# Reshaping a nanobody against a DUF4157 protein

A tyrosine sits on a helix of the DUF4157 domain-containing protein from Orenia metallireducens, offering both a flat ring to lean on and a hydroxyl for hydrogen bonding. It belongs to the site addressed by our 117-residue nanobody. Nothing here has been made or measured: structures and binding effects alike are computed.

The target: MQLRHVKKTAKKAGIGLKGVKVKIVRDPDLMGRDLYGYAGGNRIQLYPDAFSSRENLVKTLGHERMHIYQESIFGKPKDTTTLNKFEKAAYGSEEMWWDHYLNNKGK

The starting nanobody: QVQLQESGGGLVQAGGSLRLSCKASGISISDPDMTWYRQAPGKERELVALIIGEPVTRTVDSVKGRFTISRDNVQNTVYLEMNNLKPEDTAVYYCNAWVTETMKHYWGQGTQVTVSS

Backbone model:
């Protein structure tokens, strides 16, 4: 769980992290709680469960990267309808990030 | 000195097709999030399509299946392929680049698309 490994993973997945601050939250008490990541402003936090597989790491990074864009355009969601729309789009992107990573694996 | 220049708009009959181009200078289009917006008279500007990172493209529901966003990193140009155009697609179309490193948006001047019934 090293930041350089996170950045290499993002690059292979085509996830742009230039100017994005990534923090690895190293709290073992959070393992197994289905907590993966958070995004706010230009920041992404990665929780322990994001590192349970390469697929989860890629999907978490891509998901939170979508939120950074959404917030830049629309601001923070102000109601549940907007929140659900943002989450639907972020979840909808996850297979695209993962497929791109798989095409670049080993490179 | 970042500049975005849209082109390819015009008058087209309903059911027709157009391809919009957004040529960038002063930045590489491979780094920023690239977006197409449109604004009809008297209405708010709305997002139409976006590219985030290398693989992820999205379109809004109202144009899903009809519009496709793509980019050409060699020509430093983003495209919007518009098919099966409808009168409600009539608007000025704007290209936007959001540069995450500086948190700045760059806008083109827009290109008019008019779809006649």
């Amino acid at each position: 769980m090293q930041l350089r490994h996170v950045k290499k993973t993002a690059k292979k997945a085509g996830i742009g992290l230039k100017g994005v601050k990534v923090k690895i939250v190293r709290d073992p008490d959070l393992m197994g709680r289905d907590l993966y990541g958070y995004a706010g402003g230009n920041r992404i936090q990665l929780y322990p469960d994001a590192f349970s597989s390469r697929e989860n790491l890629v999907k978490t990074l891509g998901h939170e990267r979508m939120h950074i864009y959404q917030e830049s355009i629309f601001g923070k969601p102000k109601d549940t309808t907007t929140l659900n729309k943002f989450e639907k789009a972020a979840y909808g992107s996850e297979e695209m990030w993962w497929d791109h990573y798989l095409n670049n694996k080993g490179k | 000195q970042v500049q975005l220049q849209e082109s390819g708009g015009g008058l087209v009959q309903a059911g027709g097709s157009l391809r919009l181009s957004c040529k960038a200078s002063g930045i590489s289009i491979s780094d920023p999030d690239m977006t197409w917006y449109r604004q009809a008279p008297g209405k708010e500007r709305e997002l139409v399509a976006l590219i985030i990172g290398e693989p992820v493209t999205r379109t809004v529901d109202s144009v899903k299946g009809r519009f496709t966003i793509s980019r050409d990193n060699v020509q430093n140009t983003v495209y919007l392929e518009m098919n099966n155009l409808k009168p409600e697609d009539t608007a000025v179309y704007y290209c936007n680049a959001w540069v995450t490193e500086t948190m700045k948006h760059y806008w083109g001047q827009g290109t008019q698309v008019t779809v006649s019934s």

Numbering runs sequentially along each chain, with no antibody scheme. That tyrosine is the target's Tyr69, and the binder's Asp33, Thr35, Leu50 and Ile52 start out around it. Of the binder's three loops, CDR1 pairs with the target's Arg65, CDR2 reaches Gly14 and the helix bearing Trp97, and CDR3 stretches from Lys18 to Ile73. Each mutant is built on and compared with the best design so far, the template.

1. Do D31E and V56Y reduce the binder's affinity? No, predicted affinity rises. In CDR1, Asp31 only grazes the target's Lys18, whereas the longer Glu31 forms a salt bridge with it. In CDR2, Tyr56 keeps the valine's contacts with the target's Ser93, Met96 and Trp97 and adds Met66. Longer reach plausibly helps in both places, though neither change can take sole credit. Both enter the template.

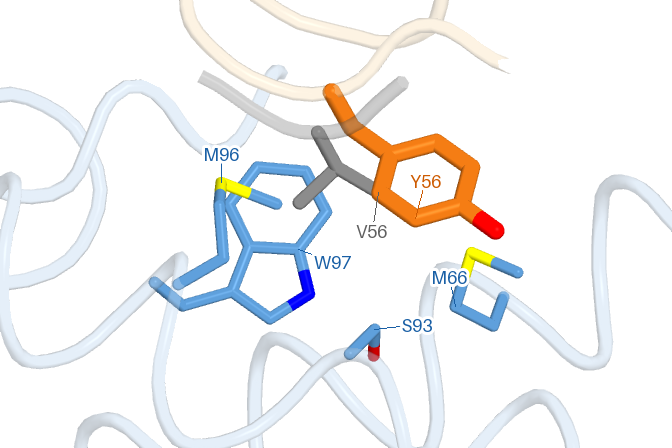
V56Y beside the target's Met66, Ser93, Met96 and Trp97, with the old side chain gray, the new one orange and target residues blue. Here and below, any dashes link polar atoms that lie close in one sampled model; the description keeps to bonds found in a majority of the models.

2. Is the I52V mutant predicted to be the better binder? Yes, it is. Ile52 in CDR2 rests against the target's Arg65 and Tyr69, while valine, one carbon smaller, touches only Tyr69. The contacts do not explain the gain, although a compact side chain may fit more easily here. Val52 carries forward.

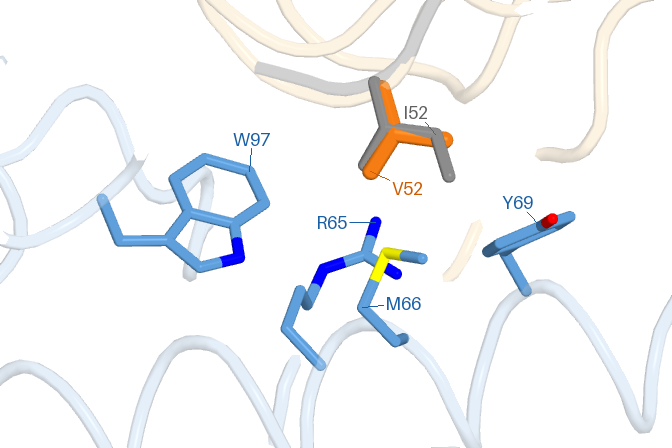
I52V with the target's Arg65, Met66, Tyr69 and Trp97.

3. What do L50M and H105Q do to binding? They weaken it greatly in the prediction. In the template, Leu50 of CDR2 lies against the target's Tyr69, and His105 of CDR3 hydrogen-bonds to the backbone of the target's Ser72. Both replacements are more flexible and may hold those contacts less well, but the mutant cannot be placed reliably on the target, so the cause stays open. Both are dropped.

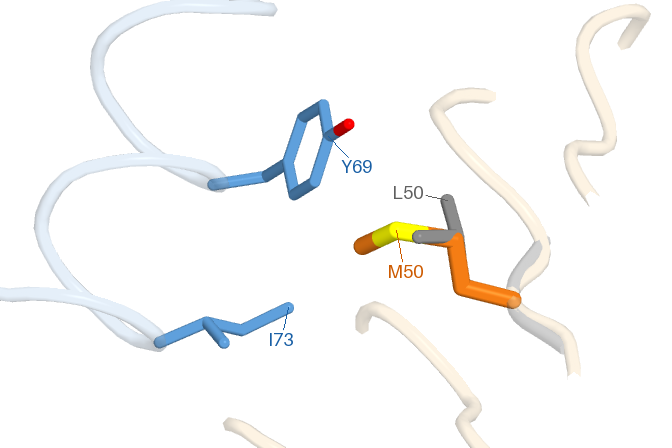
L50M near the target's Tyr69 and Ile73, with the mutant laid onto the earlier design's pose.

4. Are T35S and P55Y tolerated without loss of affinity? No, much of the predicted affinity is lost. Thr35 in CDR1 just brushes the target's Ile73, and serine makes no lasting contact. Pro55 in CDR2 nestles against the target's Gly14, Met96, Trp97 and His100, but tyrosine loses Met96 and Trp97. The binder's neighboring Glu54 also gives up its hydrogen bond to His100. The ring may be too large, though the serine could share the blame. The template stands.

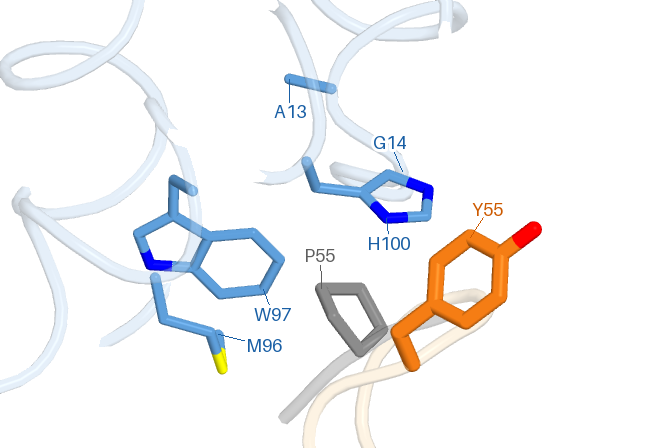
P55Y among the target's Ala13, Gly14, Met96, Trp97 and His100.

5. Do Y56W and E101N lower affinity? Yes, computed affinity falls steeply. The template's Tyr56 spans the target's Met66, Ser93, Met96 and Trp97, while Glu101 in CDR3 touches the target's Gly19 and uses its backbone to hydrogen-bond with Asn42. Tryptophan could crowd the first spot, and asparagine shortens and neutralizes the side chain at the second. With no trustworthy model of the complex, these remain guesses, and neither change is kept.

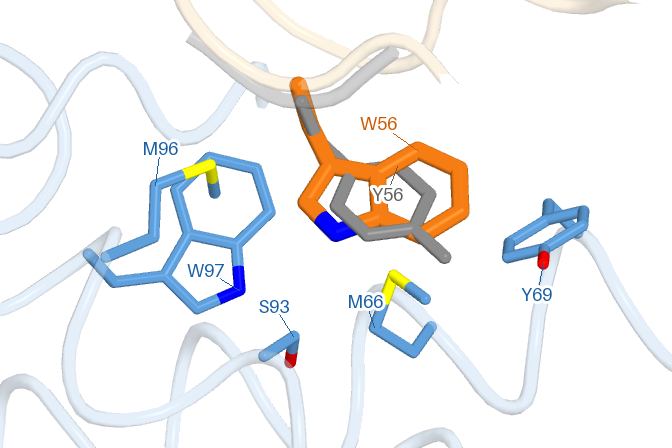
Y56W with the target's Met66, Tyr69, Ser93, Met96 and Trp97.

6. Do E31Q and E54A make a better binder? No, it is predicted to be far worse. Gln31 still touches the target's Lys18 but lacks the charge for a salt bridge. Ala54 preserves the backbone-to-backbone hydrogen bond with the target's Gly14, yet cannot make the glutamate's bond to His100. The binder's Glu101 also loses its link to the target's Asn42. The missing polar contacts probably matter, in unknown shares, and both glutamates stay.

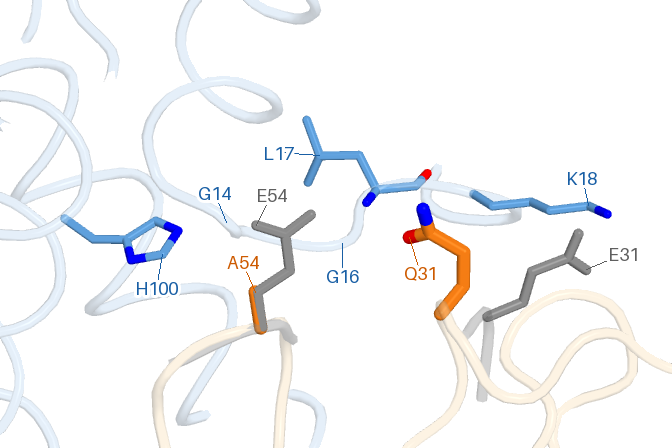
E54A and E31Q with the target's Gly14, Gly16, Leu17, Lys18 and His100.

7. What does P55V do to binding? It is predicted to weaken it. Valine retains the proline's contacts with the target's Gly14, Met96, Trp97 and His100, and adds a backbone hydrogen bond with Gly14. Next door, the binder's Glu54 trades its bond to His100 for a salt bridge with the target's Lys11. Nothing in this exchange clearly accounts for the decline. The template keeps its proline.

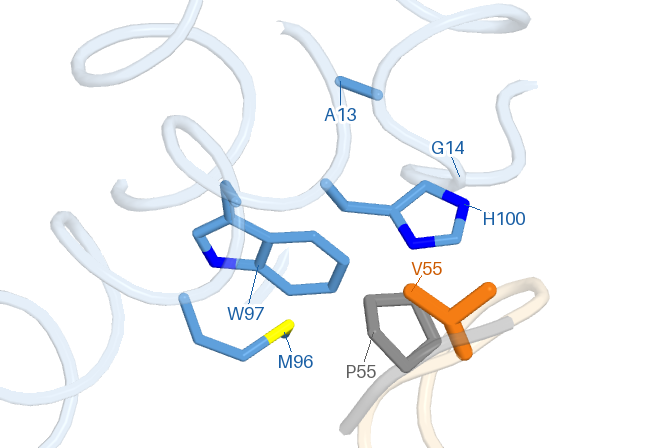
P55V beside the target's Ala13, Gly14, Met96, Trp97 and His100.

8. Are W98F and T100V tolerated? Yes, and modelled affinity even improves. Both lie in CDR3. The smaller Phe98 meets the target's Ser72 just as tryptophan does. Val100 keeps the threonine's contacts with the target's Gly19 and Val20 and its backbone hydrogen bond to Asn42, and now also presses against Asn42. Swapping a hydroxyl for a methyl may suit this partly nonpolar patch, but the two changes cannot be judged separately. Both join the template.

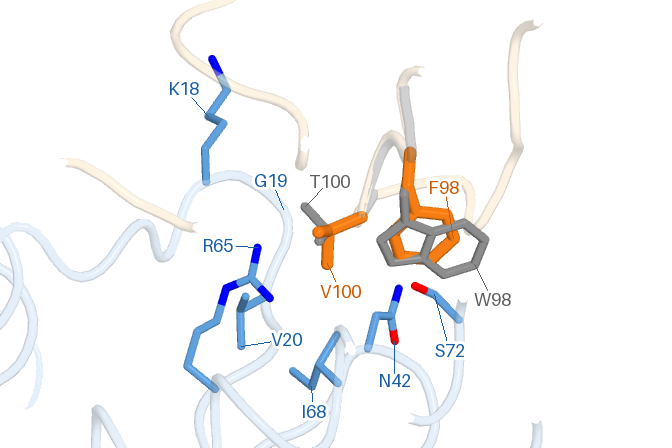
T100V and W98F with the target's Lys18, Gly19, Val20, Asn42, Arg65, Ile68 and Ser72.

9. Do E54N and E101H reduce affinity? Yes, the prediction drops sharply. Asn54 holds the backbone bond with the target's Gly14 but loses the packing there and the hydrogen bond to His100. His101 still touches the target's Gly19, but the backbone bonds from binder positions 100 and 101 to the target's Asn42 both disappear. Two loops seem to loosen at once, and the mutant is set aside.

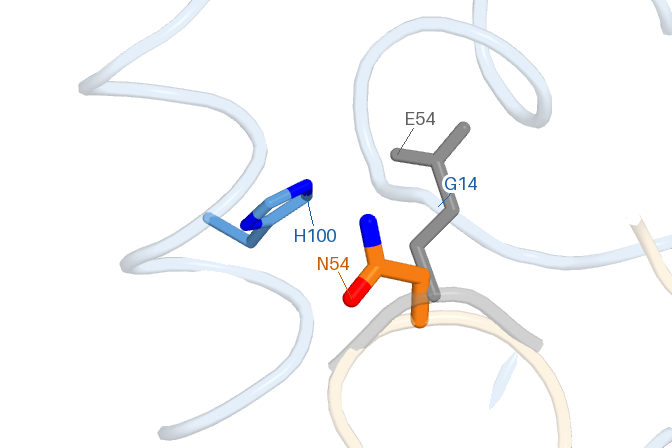
E54N near the target's Gly14 and His100.

10. Is E101H alone predicted to give a better binder? No, a worse one. Again the contact with the target's Gly19 survives while both backbone bonds to Asn42 go, suggesting that this side chain influences how CDR3 sits. The loss is milder than in the double mutant, so E54N probably carries a cost of its own. Glu101 stays.

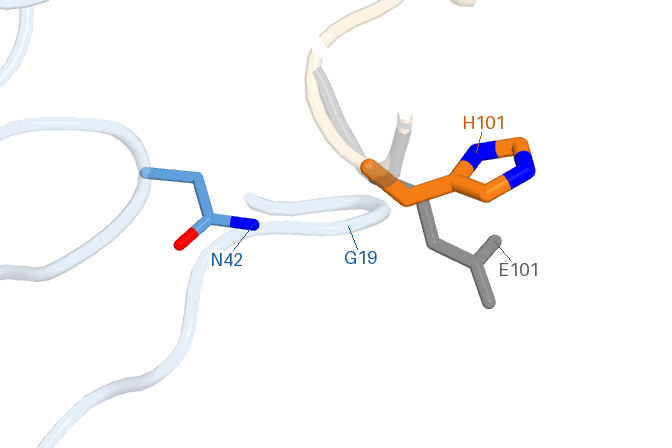
E101H with the target's Gly19 and Asn42.

11. What do D33E and F98L do to binding? They weaken predicted binding substantially. Glu33 maintains the aspartate's salt bridge with the target's Arg65, and adds contact with Tyr69 and a hydrogen bond to Ser72. Leu98 touches that serine as phenylalanine does. The contacts leave the result unexplained, a reminder that a busier interface need not be a better one. The template is unchanged.

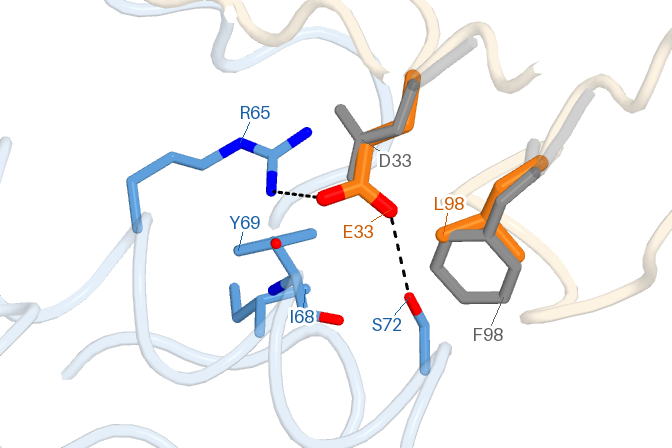
D33E and F98L with the target's Arg65, Ile68, Tyr69 and Ser72.

12. Are V52Y and V100Y tolerated without loss of affinity? No, the predicted loss is large. The template's Val52 fits against the target's Arg65 and Tyr69, and its Val100 against Gly19, Val20 and Asn42. With tyrosines in both places, no dependable bound arrangement emerges. One or both spots may lack room for a ring, so the valines remain.

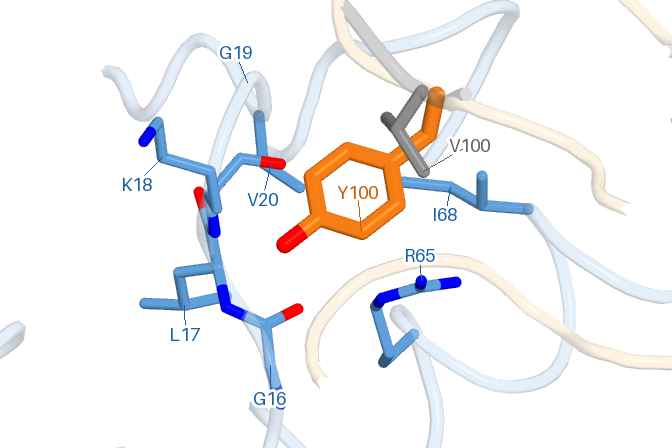
V100Y with the target's Gly16 through Val20, Arg65 and Ile68, the mutant laid onto the earlier design's pose.

13. Does P55V reduce affinity on the present template? No, predicted affinity increases. Valine again matches the proline's contacts with the target's Gly14, Met96, Trp97 and His100, and the binder's Glu54 again releases His100. This time the binder's Asp33 gains contact with the target's Tyr69, and Thr35 hydrogen-bonds to it. Only W98F and T100V distinguish this background from that of mutant 7, so the effect may depend on CDR3, though the mechanism is unclear. Val55 is adopted.

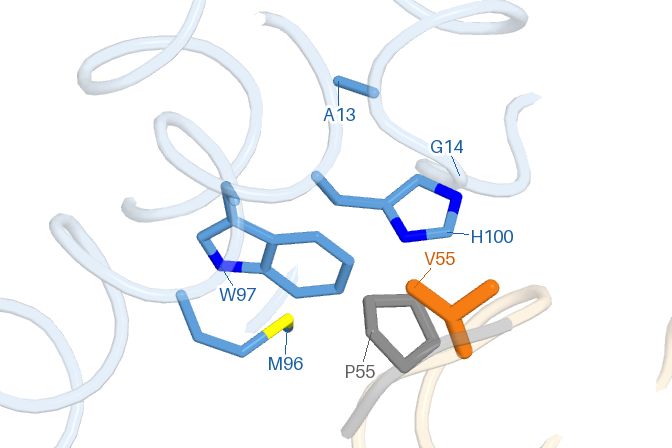
P55V next to the target's Ala13, Gly14, Met96, Trp97 and His100.

14. Is the mutant with E54M and V55T the better binder? No, it is predicted to be much worse. Met54 keeps the backbone bond with the target's Gly14 and reaches Gly16, but forfeits the glutamate's salt bridge with Lys11. Thr55 adds hydrogen bonds to Gly14 while losing Met96 and Trp97, and the binder's Thr35 loses its bond to the target's Tyr69. The new bonds apparently cannot replace the lost charge pair and nonpolar packing. Neither change survives.

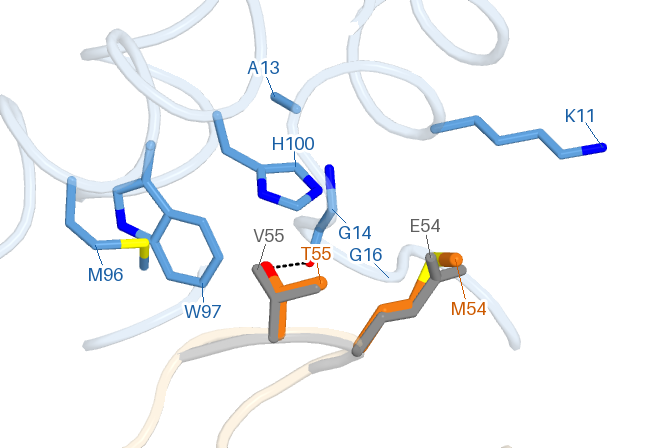
V55T and E54M with the target's Lys11, Ala13, Gly14, Gly16, Met96, Trp97 and His100.

15. What does Y56E do to binding? It weakens computed binding severely. Glutamate still touches the target's Met96 and Trp97 but loses the tyrosine's contacts with Met66 and Ser93. A charge is probably a poor substitute for a broad ring among methionines and a tryptophan. As a lone change, this is direct support for keeping Tyr56.

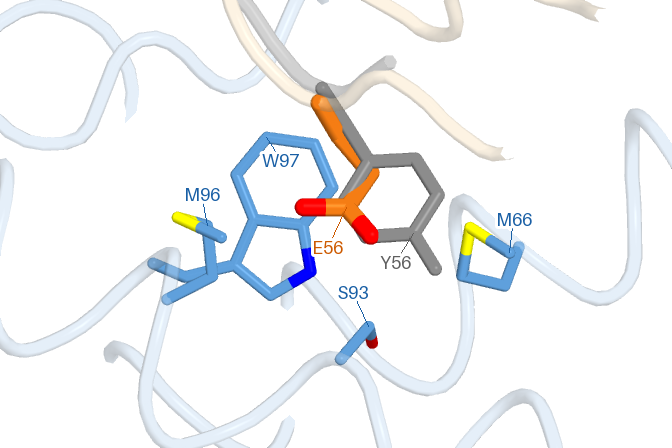
Y56E among the target's Met66, Ser93, Met96 and Trp97.

16. Are F98H and E101V tolerated? No, predicted affinity suffers badly. His98 stays against the target's Ser72 and adds a hydrogen bond to it. Val101 preserves the glutamate's contact with the target's Gly19 and its backbone bond to Asn42, but the neighboring Val100 loses its own bond to Asn42, as it does with E101H. That slip may contribute, as may the more polar ring at 98. Both changes are discarded.

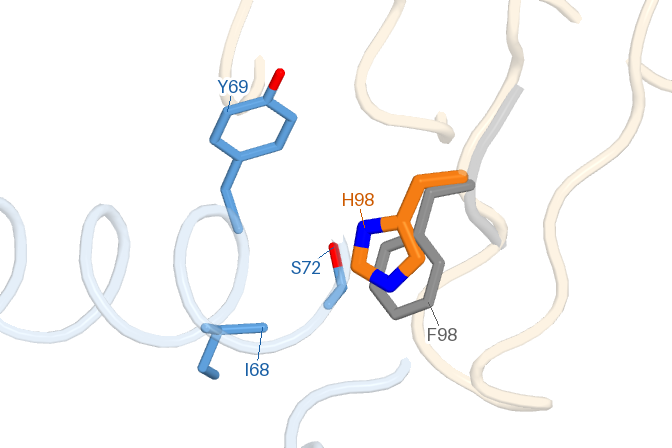
F98H with the target's Ile68, Tyr69 and Ser72.

17. Does D33L reduce affinity? Yes, the predicted decrease is large. Leucine keeps contact with the target's Tyr69 and adds Ile73, but cannot form the aspartate's salt bridge with Arg65. The binder's Thr35 and Glu54 also lose their links to the target's Tyr69 and Lys11, respectively. Since the mutant with Glu33 keeps the bridge and also fares poorly, this position may need a short side chain as well as a charge. Asp33 stays.

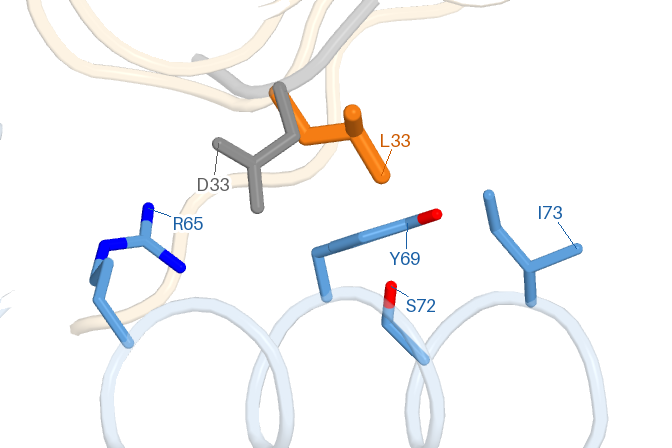
D33L with the target's Arg65, Tyr69, Ser72 and Ile73.

The best design overall is mutant 13, which carries D31E, I52V, P55V, V56Y, W98F and T100V. It is predicted to bind far better than the starting nanobody, with a confidently modelled interface.

Its sequence: QVQLQESGGGLVQAGGSLRLSCKASGISISEPDMTWYRQAPGKERELVALIVGEVYTRTVDSVKGRFTISRDNVQNTVYLEMNNLKPEDTAVYYCNAFVVETMKHYWGQGTQVTVSS

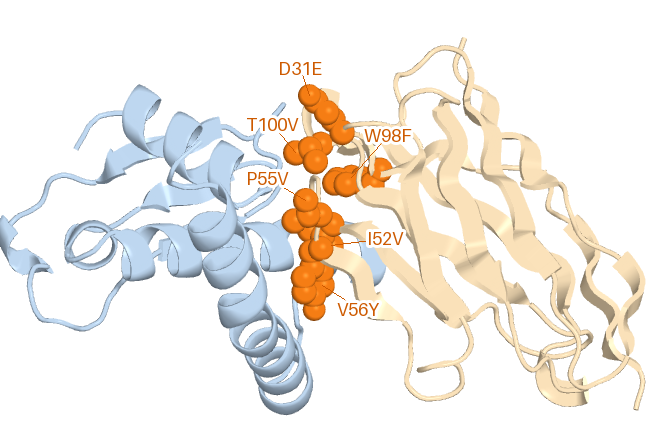
The final complex, with the target pale blue, the binder pale orange and side chains that differ from the start as orange spheres.

So what does this target want? The predictions favor acidic side chains facing its positive charges: the binder's Glu31 at Lys18, Asp33 at Arg65 and Glu54 at Lys11. Around the target's Tyr69, they favor the binder's hydrogen-bonding Thr35 and nonpolar Leu50 and Val52. The target's Met96 and Trp97 suit a compact nonpolar residue at binder position 55, valine in the final setting, beside a tyrosine at 56 that extends to Met66.

In CDR3, the preferred arrangement puts the binder's Phe98 and His105 against the target's Ser72, with Val100 and Glu101 presenting their backbones to the target's Asn42.

The predictions argue most directly against leucine at binder position 33, glutamate at 56 and histidine at 101. Paired changes also counsel against neutralizing Glu31 or Glu54, or putting large rings at 52, 55 or 100, though individual blame is less certain there. Throughout, the models favor matching size and charge to the site over simply adding contacts.